# Designing a minibinder against a bacterial glycosyl transferase family 28 protein

The target is a bacterial glycosyl transferase family 28 C-terminal domain-containing protein.

Target sequence: MILVTLGTQDQKFYRLLDCIEKSKIKDEIIVQAGGSSDYVSKKMKILKFINYDEMNKLIDEADLIITHGGTGSILTPLKKGKKVIAMARLEKYGEHINNHQKEIVSLFKKEGYILELDDNTNLDDLIKEAKTFKVRKYVSNTDNFISELKKLIDN

Starting binder: QLSFDEYAIQFLEYFDKLNDEQKKIFEPYRILVLKLLIDEDMTEEEQKEAKEVMKKALKKIKKIKQ

Predicted complex (target, then binder):
């Protein structure tokens, strides 16, 4: 089963749903669509909202997570050892008020935690890549990051 | 009063307005700010310390005239 999460923002994120609809995915697809829950699909089960307990259950059952660039939407499945493909919401498409999600997705990709879906990549290729992708365990290192930032400020 | 996340987002918005040479100076800050921003496991004490450090970082980047 593939779990898709768009977050709870009111802004439409049809660009991601279009990628999924046009893909060759044959797995069961369950979508938490939020503001995009009016999307009509032949192959996705589209839900506006999934409660906390059901969401955790679906994440545990998922073979793959496809999500937006929300930090919590990426981290929760990563902490459970799940493979994540993320597409950042972009300001130019009216999907978000800024491009903050692109910075988040770019960091997770650069650090080797996730695969990135964008206008230059193909979802079917990313899903194939995900089959052999080794999920790097996310490790928080807050004290070290604070110490390093203090060193930069003091210089 | 702002949260750590709000201060971090303001820093990143300021960073985006910098020219290329200024961005090189602040790129190490940007990387650390993003790592802290994505760390949802911070304790209450860590959040308080991170917020105070972030306030100082924001003041430093604001001193750079656009």
């Amino acid at each position: 089963m593939i779990l898709v999460t768009l977050g709870t923002q009111d802004q439409k994120f049809y660009r991601l749903l279009d990628c999924i609809e046009k893909s060759k995915i044959k797995d069961e697809i369950i979508v938490q669509a939020g503001g995009s829950s009016d999307y009509v699909s032949k192959k996705m089960k589209i839900l506006k909202f999934i409660n906390y307990d059901e969401m955790n259950k679906l994440i545990d059952e998922a073979d793959l997570i496809i999500t937006h660039g929300g930090t919590g939407s990426i981290l929760t499945p990563l902490k459970k050892g799940k493979k994540v493909i993320a597409m950042a919401r972009l300001e130019k498409y009216g999907e978000h008020i800024n491009n903050h999600q692109k910075e988040i997705v770019s960091l997770f990709k650069k650090e080797g935690y996730i695969l990135e879906l964008d206008d230059n990549t193909n979802l079917d290729d990313l899903i194939k890549e995900a089959k052999t992708f080794k999920v790097r365990k996310y490790v928080s290192n807050t004290d070290n990051f604070i110490s390093e930032l203090k060193k930069l400020i003091d210089n | 009063q702002l949260s750590f996340d709000e201060y971090a987002i303001q820093f990143l918005e300021y960073f985006d307005k910098l020219n290329d040479e200024q961005k090189k100076i602040f790129e190490p800050y940007r990387i650390l700010v993003l790592k802290l921003l994505i760390d949802e496991d911070m304790t209450e004490e860590e959040q308080k310390e991170a917020k105070e450090v972030m306030k100082k970082a924001l003041k430093k980047i604001k001193k750079i005239k656009q």

All structures and binding outcomes here are computer predictions, not laboratory measurements.

## Helix 2 and the following loop

The first candidate combines R30K, L32D, I38L and D39S. In the starting binder, R30 grazes target E103, L32 rests on target F145, E148 and L149, I38 meets target T71, I104 and F108, and D39 hydrogen-bonds to target S140 and T142. The short version: binding is predicted to be worse. The binder has no reliable placement, and the starting design stays. Putting a charge against F145 and L149 may be costly, but no substitution is isolated.

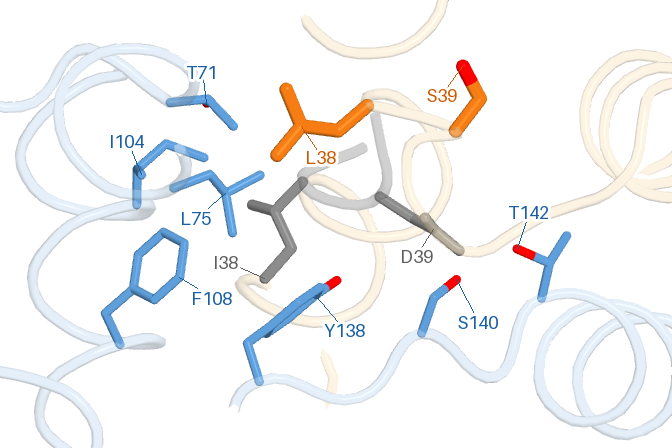
I38L and D39S overlaid on the earlier pose near target I104, F108, S140 and T142, with old side chains gray, new ones orange and target residues blue. Dashes in these pictures mark polar contacts in a single prediction; only those that persist from model to model count as bonds in the text.

Next comes L37Q, replacing a binder leucine that only brushes target T71 and I104. Scoring predicts much better binding, and this becomes the best design so far. Q37 hydrogen-bonds to target H100, while binder I38 gains packing on target Y138. An amide probably helps by giving the histidine a polar partner, which leucine cannot be.

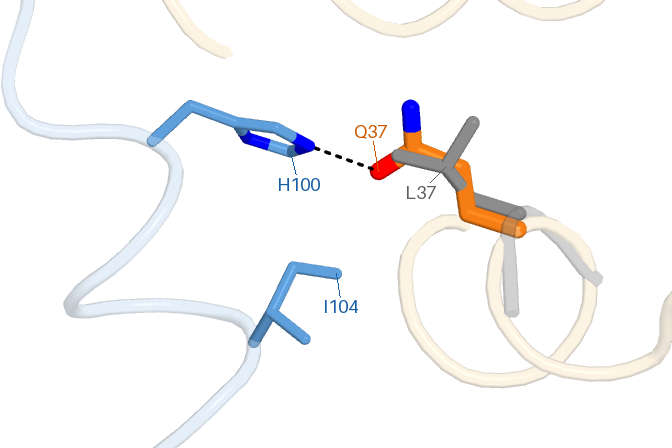
L37Q with target H100 and I104.

I31E changes a binder residue with no lasting target contact. Its predicted annotation is affinity-reducing, so it is dropped. E31 forms a salt bridge with target K110 but also sits near the like-charged target E111. Binder K35 gains target L107, while I38 loses its packing on Y138. Repulsion and the lost packing may outweigh the new bridge.

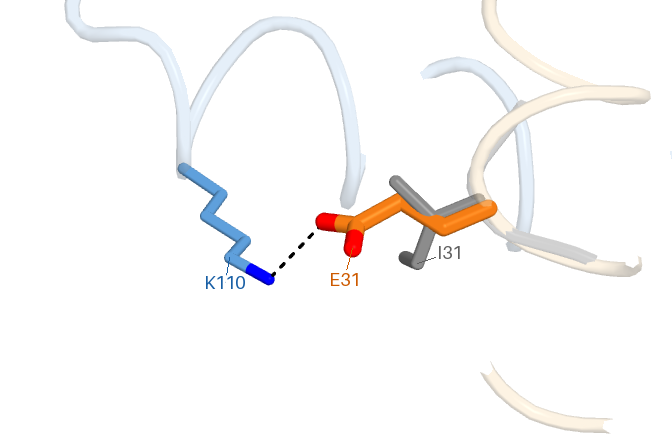
I31E with target K110.

K35H and D39E arrive together. Binder K35 lies against target F145, and loop residue D39 hydrogen-bonds to target Y138, S140, T142 and the N141–T142 backbone. Versus the best design so far, the pair is predicted to bind better, and both are kept. H35 spans target L107, E111 and F145, while the longer E39 retains the hydrogen bonds and adds packing on N141 and F145. Binder L32 gains target L152, though L36 loses T142 and I38 loses its packing on Y138. Fuller coverage around F145 may explain the gain, with neither substitution separately creditable.

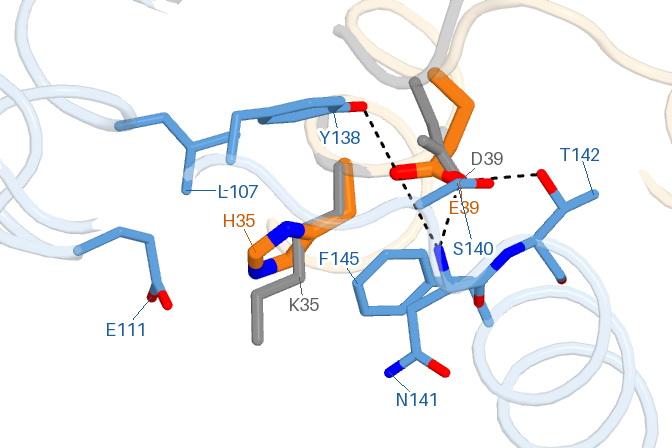
K35H and D39E with target L107, E111, S140, T142 and F145.

Q37L returns leucine to the binder position that hydrogen-bonds to target H100. Should the binder carry it, affinity is expected to fall, so Q37 stays. L37 merely skims target T71, and new packing of binder L12 on H100 apparently cannot replace the hydrogen bond.

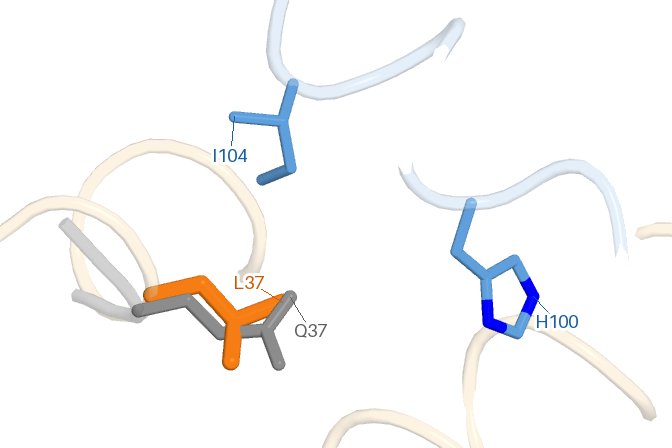
Q37L with target H100 and I104.

## The loop and both flanking helices

D41V and E46D alter two binder acids. Loop residue D41 forms a salt bridge with target K79, and E46, on helix 3, touches target T142 close to the like-charged D143. Under this pair, modelled affinity moves downward, and neither is kept. V41 makes only glancing contact with target S140 and T142, while D46 still touches T142 and faces D143. The candidate seems to surrender an attraction without relieving a repulsion.

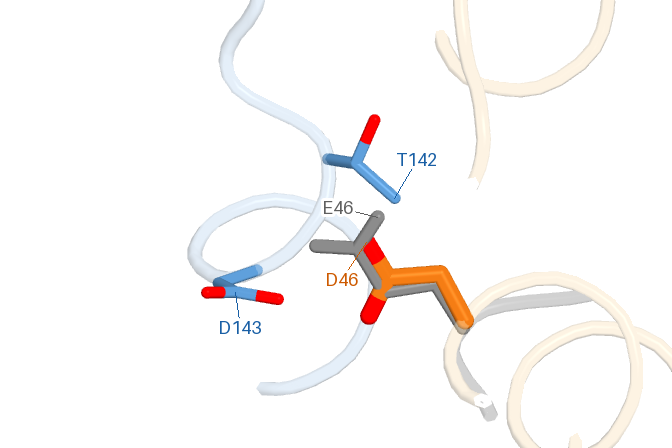
E46D with target T142 and D143.

The next candidate carries L32F, L34M, H35I and E49D. Binder L32 covers target F145, E148, L149 and L152, L34 leans on E103, and H35 spans L107, E111 and F145. On helix 3, E49 touches target I146 and pairs with K150. In short, binding is expected to be much worse, and the set is discarded. No trustworthy bound arrangement emerges, so contacts cannot identify the cause.

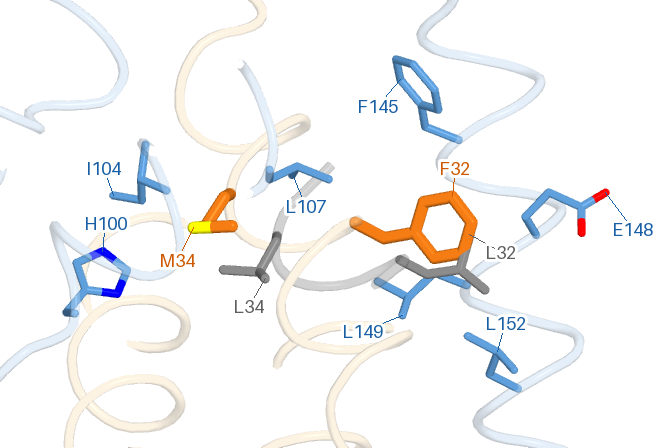
L32F and L34M with target I104, L107, F145 and L149.

R30I, L34M, Q37M and E39D follow. Binder R30 now forms a salt bridge with target E103, which L34 also touches. Q37 bonds to target H100, and E39 to the target's Y138–T142 stretch. Scoring points to far poorer predicted binding, and none is retained. The binder's position is uncertain. Losing the polar partners of both E103 and H100 is one plausible reason.

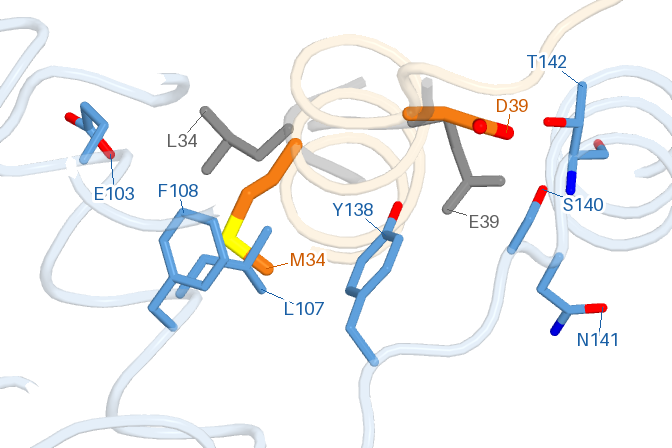
E39D and L34M overlaid on the earlier pose near target E103, L107, S140 and T142.

I64A shortens a helix 3 residue that makes no persistent target contact. The computed annotation is affinity-neutral, and the best design so far is unchanged. A64 also stays clear of the target, which probably explains the indifference.

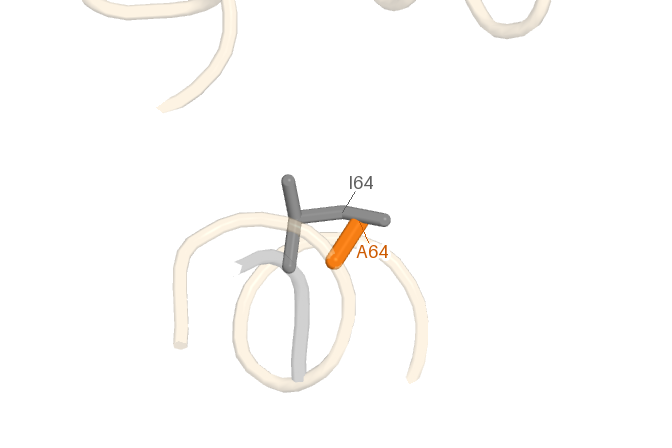
I64A, with no target residue near enough to draw.

## The surfaces facing target E103, K79 and K150

Another candidate brings L12Y, Y29D, R30E and E40R. Binder L12, on helix 1, brushes target H100, while Y29 lies on target L149 and L152 and bonds to the L152 backbone. R30 pairs with target E103, and E40 touches L75 and pairs with K79. Against the best design so far, it is predicted to bind far worse and is set aside. It has no dependable docked position. Two charge reversals could turn salt bridges into repulsions, and aspartate is a poor substitute for a ring on leucines.

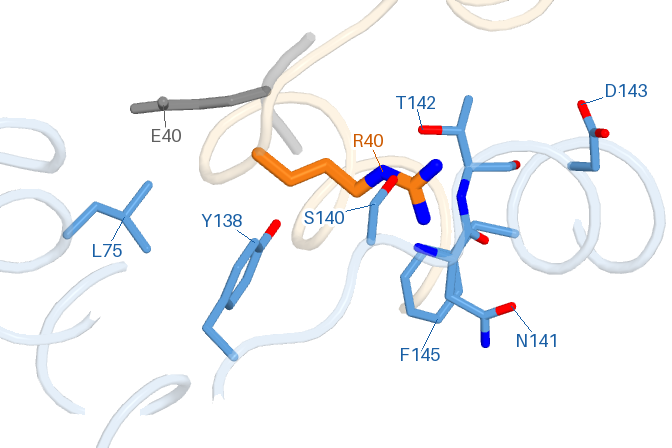
E40R overlaid on the earlier pose near target L75, Y138, S140 and T142.

L34S and E49D change the binder leucine on target E103 and the glutamate on target I146 and K150. With both, affinity is expected to fall sharply, so neither is adopted. The complex cannot be modelled with confidence. Serine offers less packing surface and aspartate less reach, and either could matter.

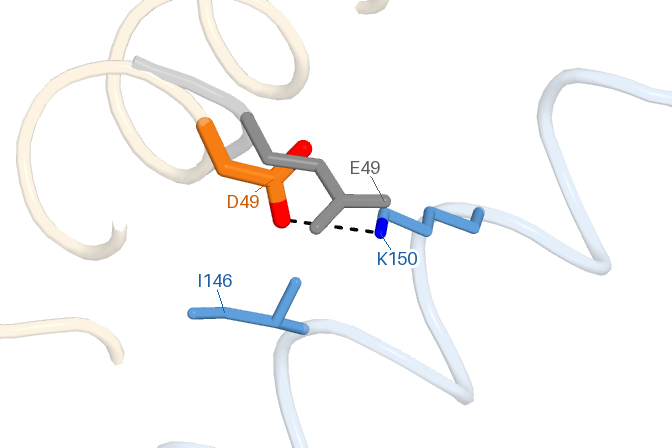
E49D with target I146 and K150.

L12V, R30M, L34S and E46K come next. Binder L12 grazes target H100, R30 and L34 engage E103, and E46 sits on T142 beside D143. Under these substitutions, predicted affinity moves steeply downward, and all are dropped. Placement is again unreliable. Lysine might complement D143, but any benefit is hidden, perhaps by the disruption of both contacts with E103.

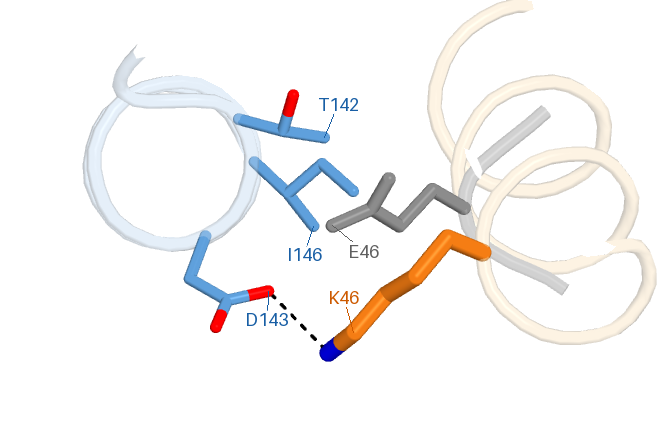
E46K with target T142, D143 and I146.

The following candidate has L12H, L34V, E40Q and E49Q. Binder L12 skims target H100, L34 touches E103, and E40 and E49 form salt bridges with K79 and K150. The short version is that predicted binding is much weaker, so it goes no further. H12 hydrogen-bonds to target E103, and V34 reaches E103, I104 and L107. Q40 and Q49 still touch target L75 and I146, but both salt bridges vanish, as does the backbone hydrogen bond from binder I38 to target Y138. The added contacts seem not to repay those losses.

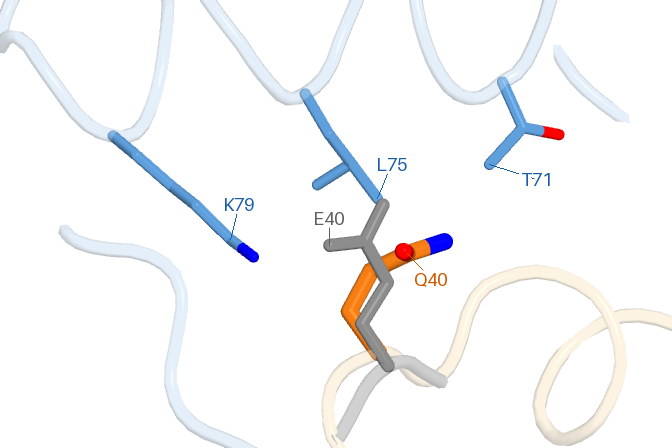
E40Q with target T71, L75 and K79.

R30K, L32F, L34A and E40H are tried together. Binder R30 and L34 meet target E103, L32 covers the patch from F145 to L152, and E40 pairs with K79. Scoring predicts far poorer binding, and the best design so far stands. No credible pose shows why, although reduced packing at 34 and the missing acid at 40 are possibilities.

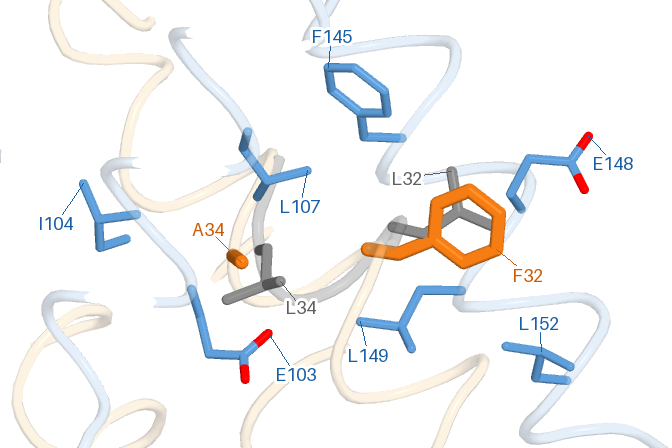
L32F and L34A with target E103, L107, F145 and L149.

## Around target D143 and H100

E46Q alone replaces the binder acid that rests on target T142 near D143. Its predicted annotation is affinity-enhancing, and it is carried forward. Q46 keeps the T142 contact and hydrogen-bonds to D143. A neutral amide of similar length likely converts repulsion into attraction, which the earlier aspartate could not do.

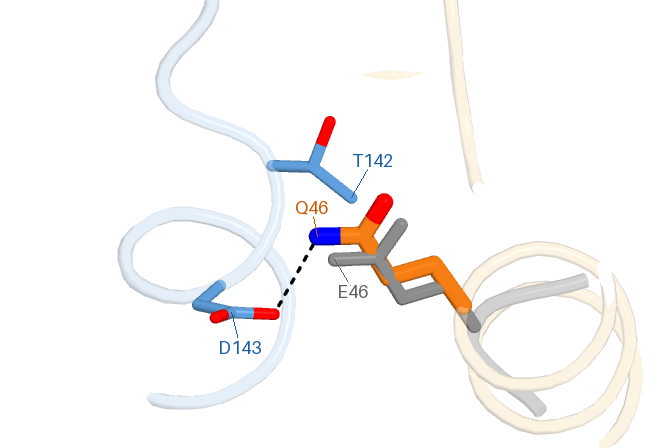
E46Q with target T142 and D143.

I9Y, E13D, L32I and Q37L form the next candidate. Binder I9 and E13, on helix 1, have no regular target contact. L32 covers target F145, E148, L149 and L152, while Q37 bonds to H100 and touches I104. Compared with the best design so far, it is predicted to bind better, and all four are kept. Binder Y9 and L12 now pack against target H100, and D13 hydrogen-bonds to it. I32 preserves the contacts of L32, and L37 still touches I104, though binder Y29 loses target I153 and I38 loses T71. Q37L alone lowers predicted affinity, so helix 1 has plausibly taken over the engagement of H100, but individual contributions are unresolved.

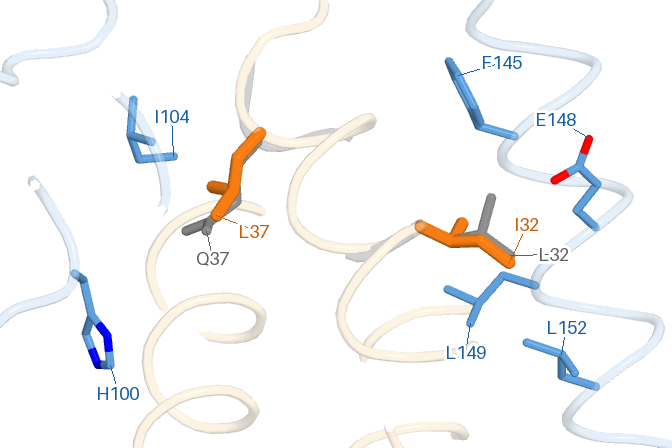
L32I and Q37L with target H100, I104, F145 and L149.

## What the target wants

That candidate is the best overall, with predicted binding far better than the start and a confidently modelled interface. It differs from the start by I9Y, E13D, L32I, K35H, D39E and E46Q.

Final binder: QLSFDEYAYQFLDYFDKLNDEQKKIFEPYRIIVLHLLIEEDMTEEQQKEAKEVMKKALKKIKKIKQ

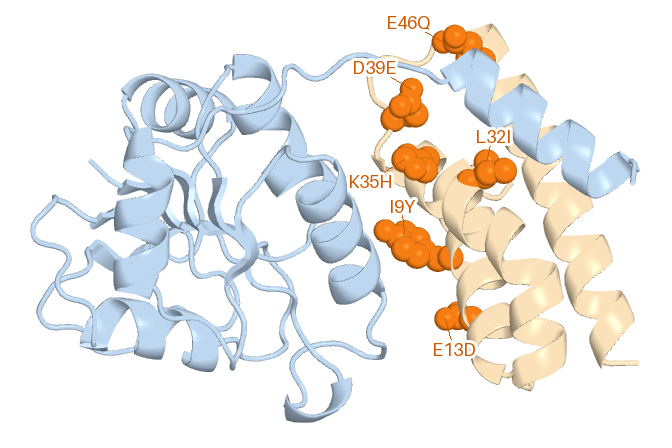
The final complex, with the target pale blue, the binder pale orange and side chains that differ from the start as orange spheres.

The predictions favor nonpolar cover for the target helix bearing F145, I146, L149, L152 and I153. Binder Y29, leucine or isoleucine at 32, L36, A50, V53 and A57 supply it. Binder L37 and I38 meet target I104, with I38 also reaching L107 and F108, while H35 spans L107 and F145.

Around this packing, the predictions favor matched polar partners. Target H100 prefers a hydrogen bond, from binder Q37 or from D13 accompanied by Y9. Binder E39 suits the target's S140–T142 stretch, and a neutral amide at 46 suits D143. The favored design keeps binder R30 against target E103, acids at 40 and 41 against K79, and E49 against K150.

The predictions disfavor an acid at binder 31 or 46 beside target acids, and leaving H100 without a polar partner. Breaking the salt bridges, placing aspartate or phenylalanine at 32, and replacing L34 also accompany poorer predicted binding, although these changes are only tested in combinations.